Fitting a minibinder to a CBS domain protein

How do you cover an oily surface that has charges scattered around it? This site on a CBS domain-containing protein from Ostreococcus mixes aliphatic and aromatic side chains with arginines and acidic residues. A binder has to match the shape of the nonpolar parts without cutting charged groups off from both water and a partner.

Target sequence: MVPTCRDFMTPARACITATTDDTIESVVHALAYDGVGCVCVLDAGKPVGVVTKADALEWWLEKLPMDCACGAVANKAVIQASPWMTRDEVSAVLMRNRVHHVAVTDRDGVFVGLVSAWDIAREVGRAYELPFWQEFFERVRQPRLRGSRPTRSSAPAA

Starting minibinder, 91 residues: MKLPEEFKKEFEEKIIKAKTGKKLAAMFIVIEVLHEYFSDDLSDETYKEAEKINKKLVKVHEKLIKKGYNDPKLAKKLQKLMIKKLEVLAK

Every structure and binding effect described here is computed, not measured. The starting binder lays its second helix across the site, with its first and third helices adding contacts. Each trial mutates the running best, which begins as this design.

Problem: Binder I29, in helix 2, rests against target S91, L94, M95, A117 and I120. Where does I29->V land relative to the running best?

Solution: Above it in predicted binding, so V29 is carried forward. Valine keeps all those neighbours except L94, and binder A25 now reaches target A92. Removing one carbon may let the helix settle more comfortably.

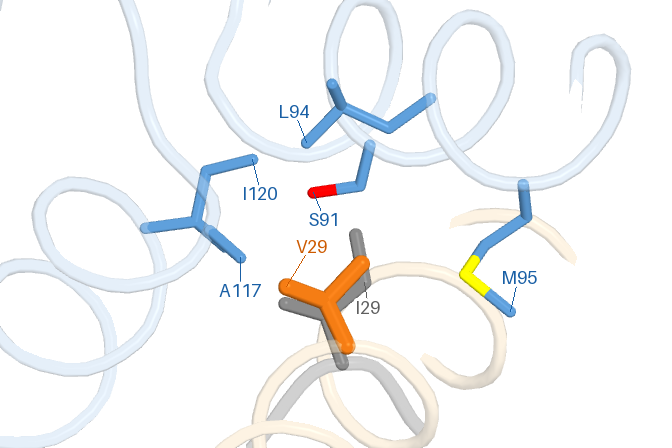
I29->V among target S91, L94, M95, A117 and I120, with the old side chain gray, the new one orange and target residues blue. These views use one predicted model apiece and draw its polar contacts as dashes; only those that persist from model to model count as bonds in the text.

Problem: Binder E32, in helix 2, touches target M95 and hydrogen-bonds to H100. Would skipping E32->D mean missing a better binder?

Solution: No, predicted binding is about the same, and E32 stays. The shorter aspartate forms a salt bridge with target R98 instead, so one polar interaction seems to substitute for another.

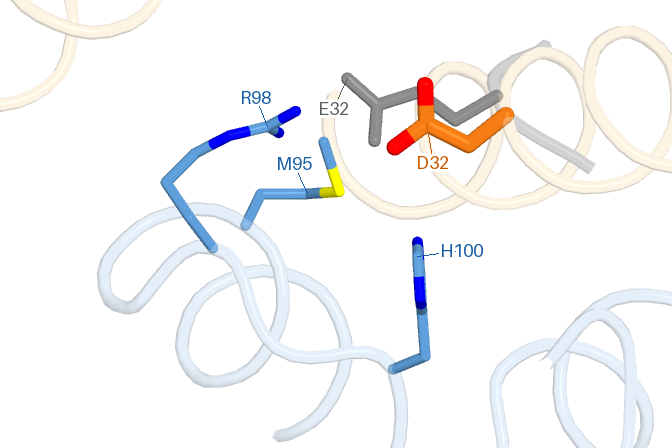
E32->D beside target M95, R98 and H100.

Problem: Binder K22 and K23, early in helix 2, both lie against target D88. Is K22->L + K23->E a gain, a loss or neutral?

Solution: Neutral in the prediction, and neither mutation is kept. L22 touches target D88 and E89, while E23 only grazes D88 and Y128. Neither finds a clear polar partner, which may be why little changes.

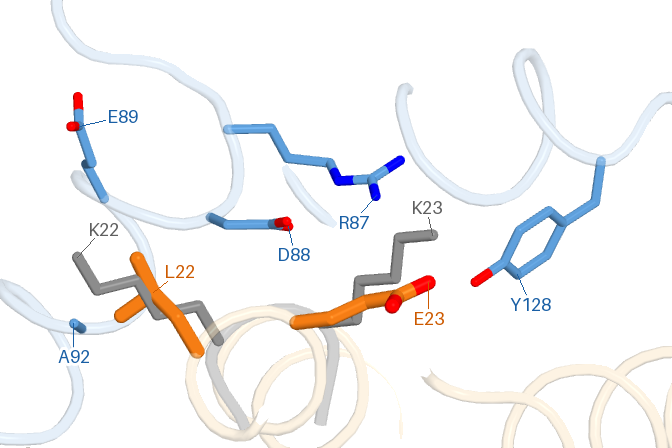
K22->L + K23->E near target D88, E89 and Y128.

Problem: Binder Y37, late in helix 2, contacts target F136 and V140. Would ordering Y37->W give a better binder?

Solution: No, it is predicted to be worse, and Y37 stays. Tryptophan keeps both neighbours and adds target W118, so its contacts don't explain the decline. The larger ring may be awkward to accommodate.

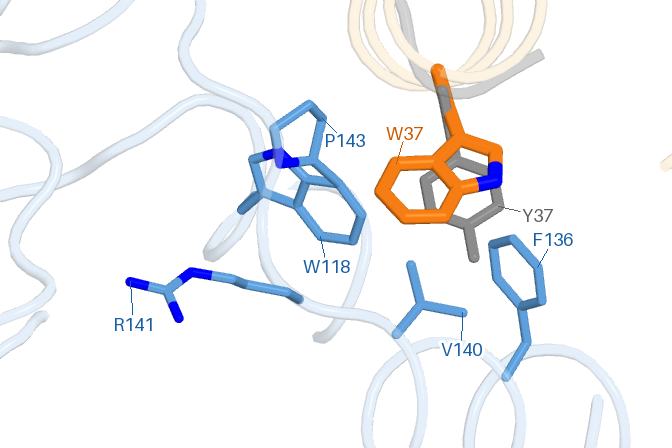
Y37->W near target W118, F136 and V140, with the old binder laid onto the new pose.

Problem: Binder K23 touches target D88, binder Y37 touches target F136 and V140, and E62, in binder helix 3, has no steady partner. Would K23->E + Y37->Q + E62->D make binding worse or better?

Solution: Better, by prediction, and all three join the running best. E23 hydrogen-bonds to target Y128, Q37 just brushes target V140, and D62 forms a salt bridge with target R98. The new polar links plausibly help, though this trial cannot divide the credit.

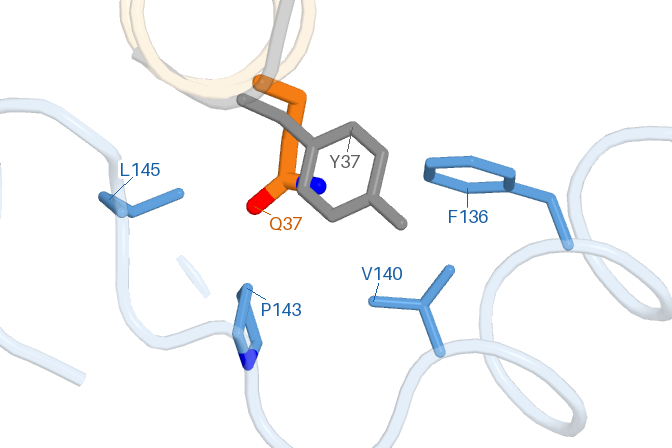
Y37->Q near target F136 and V140, with the old binder laid onto the new pose.

Problem: Binder E23 hydrogen-bonds to target Y128, and binder V29 sits among target S91, M95, A117 and I120. H61, in binder helix 3, also touches M95. Is E23->K + V29->I + H61->Y predicted to strengthen or weaken binding?

Solution: To weaken it greatly, so the running best stands. Y61 still touches target M95, but the binder shifts, K23 lacks the hydrogen bond, and binder A25 leaves target S91 and A92. Renewed crowding at position 29 would fit the first trial, but any of the three could contribute.

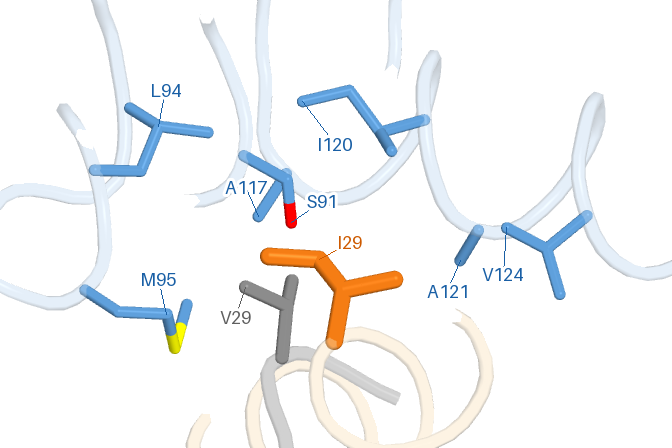
V29->I among target S91, M95, A117, I120 and A121.

Problem: Binder K22 leans on target D88, and binder V29 occupies the pocket beside target M95. Where does K22->N + V29->M land relative to the running best?

Solution: Far below it in predicted binding, and it is discarded. N22 still meets target D88, and M29 trades target S91 for L94, while binder A25 and Y69 both lose target A92. The longer methionine may prop the surfaces apart, although its effect is not isolated.

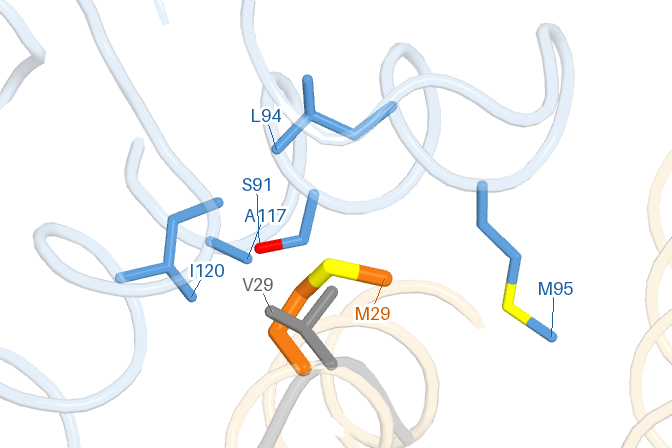
V29->M among target S91, L94, M95, A117 and I120.

Problem: On the binder, V29 fills its pocket, Q37 skims target V140, and loop residue Y69 rests on target A92. Would skipping V29->M + Q37->F + Y69->G mean missing a better binder?

Solution: No, predicted binding falls sharply, and none is kept. M29 again swaps target S91 for L94, F37 meets target F136 and V140, and G69 makes no lasting contact. Extra bulk in helix 2 and the missing tyrosine are both possible causes.

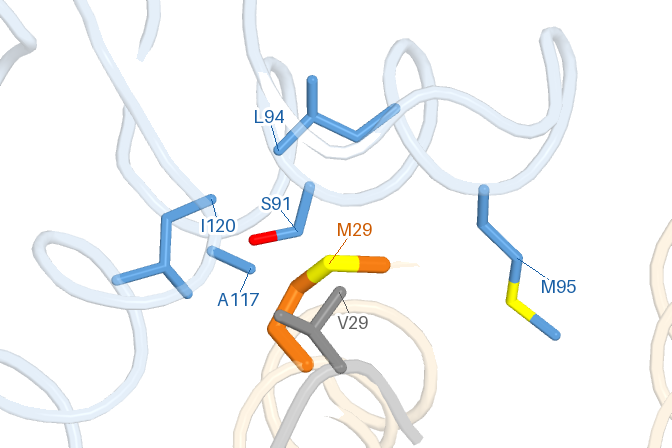
V29->M with target S91, L94, M95, A117 and I120 around it.

Problem: In binder helix 2, M27 contacts target Y128 and F28 contacts target M95. Is M27->H + F28->M a gain, a loss or neutral?

Solution: A predicted gain, and both are carried forward. H27 lies against target Y128 and hydrogen-bonds to it, M28 only grazes target M95, and binder V33 picks up target F137. Histidine may suit tyrosine by offering both a ring and a polar partner, but neither mutation is tested alone.

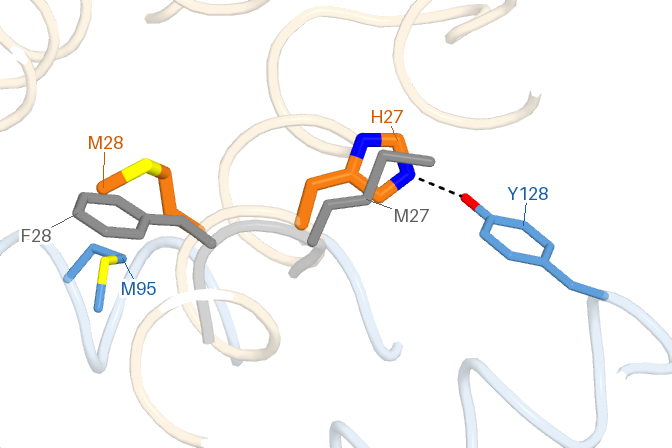
M27->H + F28->M beside target M95 and Y128.

Problem: Binder H35 and D40, in helix 2, lightly brush a target loop, at S153 and at R149 through R152 respectively. Would ordering H35->Y + D40->H give a better binder?

Solution: No, an equivalent one is predicted, so the running best is unchanged. Neither new side chain holds a steady contact, which suggests that those glancing touches contribute little.

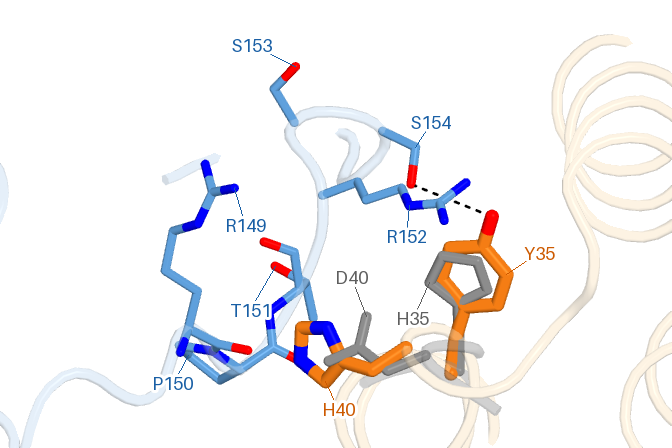
H35->Y + D40->H near target residues R149 through S154.

Problem: Binder E32 hydrogen-bonds to target H100, and binder H61 sits against target M95. Would E32->S + H61->K make binding worse or better?

Solution: Far worse in the prediction, and both are dropped. S32 no longer bonds to target H100, though K61 still touches target M95. The binder shifts, and its E23 loses the hydrogen bond to target Y128. Removing an acid and adding a lysine may both be costly near the target's arginines.

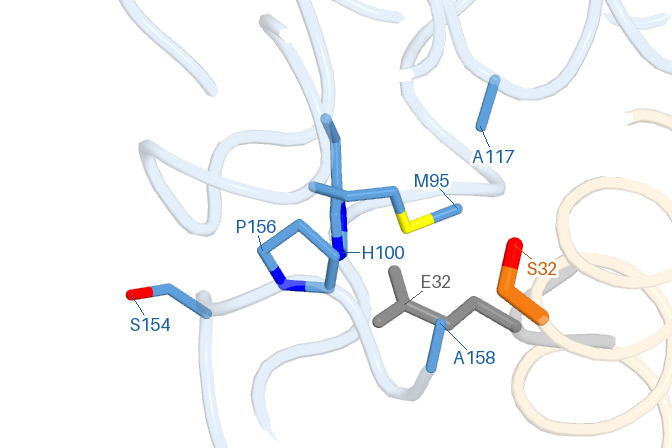
E32->S near target M95, H100 and A117.

Problem: Binder E23 touches target D88 and hydrogen-bonds to Y128, while binder Q37 contacts target V140. Is E23->P + Q37->Y predicted to strengthen or weaken binding?

Solution: To weaken it, so neither is kept. Y37 adds contact with target F136, but P23 retains only target D88. The lost hydrogen bond, proline's constrained backbone or the returning aromatic ring could each be responsible.

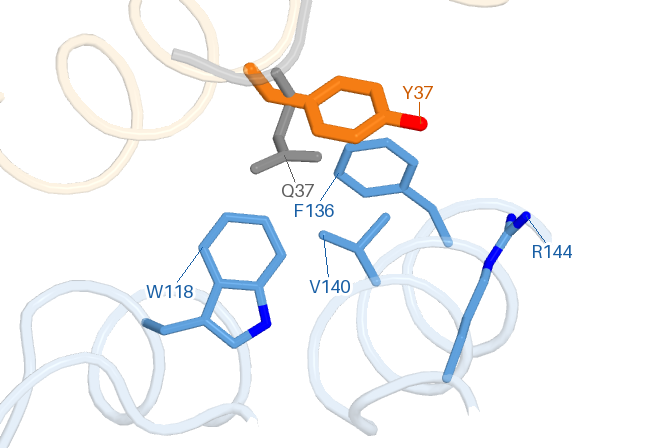
Q37->Y near target W118, F136, V140 and R144.

Problem: Binder P4, in the opening loop, touches target F132, and binder K14, in helix 1, touches target Y128. Where does P4->I + K14->H land relative to the running best?

Solution: On par in predicted binding, and it is not adopted. H14 keeps target Y128. I4 loses target F132, but binder L3 and E10 take up contact with it, perhaps compensating.

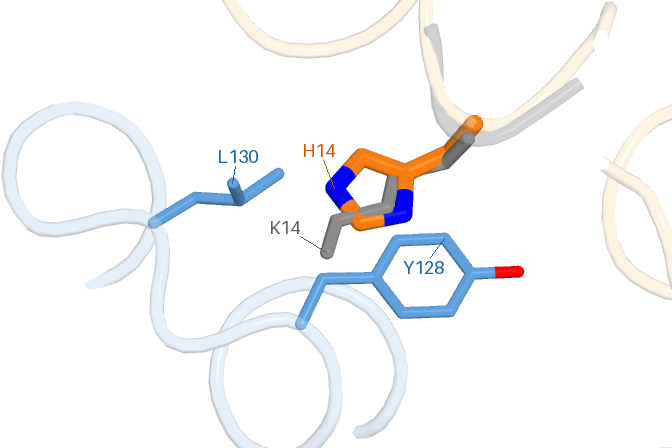
K14->H beside target Y128 and L130.

Problem: Binder D62, in helix 3, forms a salt bridge with target R98. Would skipping D62->L mean missing a better binder?

Solution: No, predicted binding drops steeply, and D62 stays. Leucine cannot pair with a charge and finds no steady target contact, while binder V33 loses target F137. As a lone mutation, this is good evidence that the aspartate matters, probably through its salt bridge.

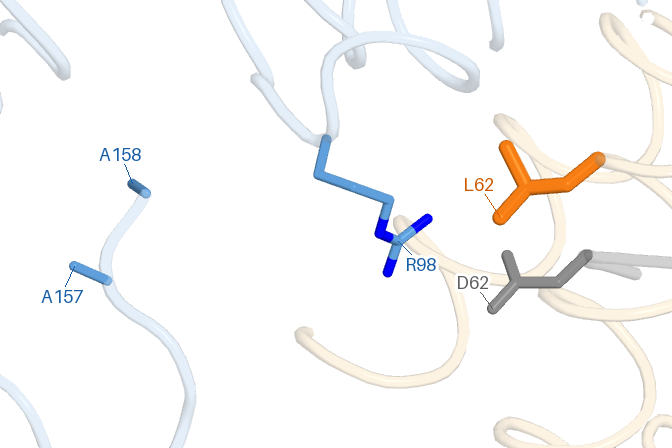
D62->L near target R98, A157 and A158.

Problem: Binder K22 touches target D88 and A92, binder Q37 touches target V140, and V58, in binder helix 3, has no steady partner. Is K22->Y + Q37->E + V58->I a gain, a loss or neutral?

Solution: Neutral for predicted binding, so nothing is carried forward. Y22 adds target E89, E37 hydrogen-bonds to target W118 and adds F136, and I58 skims target R98. The contacts don't explain why these additions bring no benefit.

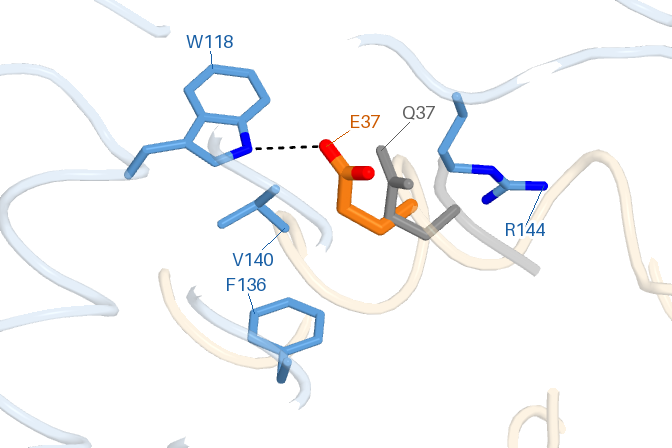
Q37->E near target W118, F136, V140 and R144.

The overall best design carries K23->E + M27->H + F28->M + I29->V + Y37->Q + E62->D. It is predicted to bind far better than the start, with a confidently modelled interface.

Final sequence: MKLPEEFKKEFEEKIIKAKTGKELAAHMVVIEVLHEQFSDDLSDETYKEAEKINKKLVKVHDKLIKKGYNDPKLAKKLQKLMIKKLEVLAK

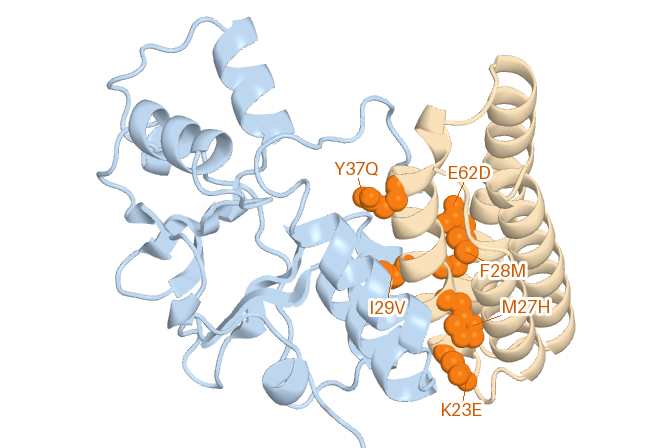
The final complex, with the target pale blue, the binder pale orange and the side chains that differ from the start as orange spheres.

The predictions favor a closely fitting nonpolar core on binder helix 2. Position 29 does best with valine in the pocket formed by target S91, M95, A117 and I120. Isoleucine fares worse, as do both combinations containing methionine. Binder V30, V33 and L34, never mutated here, continue the core toward target A121 and W133.

Around that core, they favor polar partners: aspartate at binder position 62 for target R98, an acid at 32 for target H100 or R98, and glutamate at 23 and histidine at 27 for target Y128. The case for D62 is strongest, since the others rest largely on combined mutations. Binder positions 4, 14, 22, 35 and 40 appear more forgiving.

The predictions argue against enlarging position 29, removing those acids or placing tryptophan at 37, where glutamine serves well with little contact. At this site, touching more of the target is a poor guide to predicted binding, while fit and well-placed polar groups appear to count for more.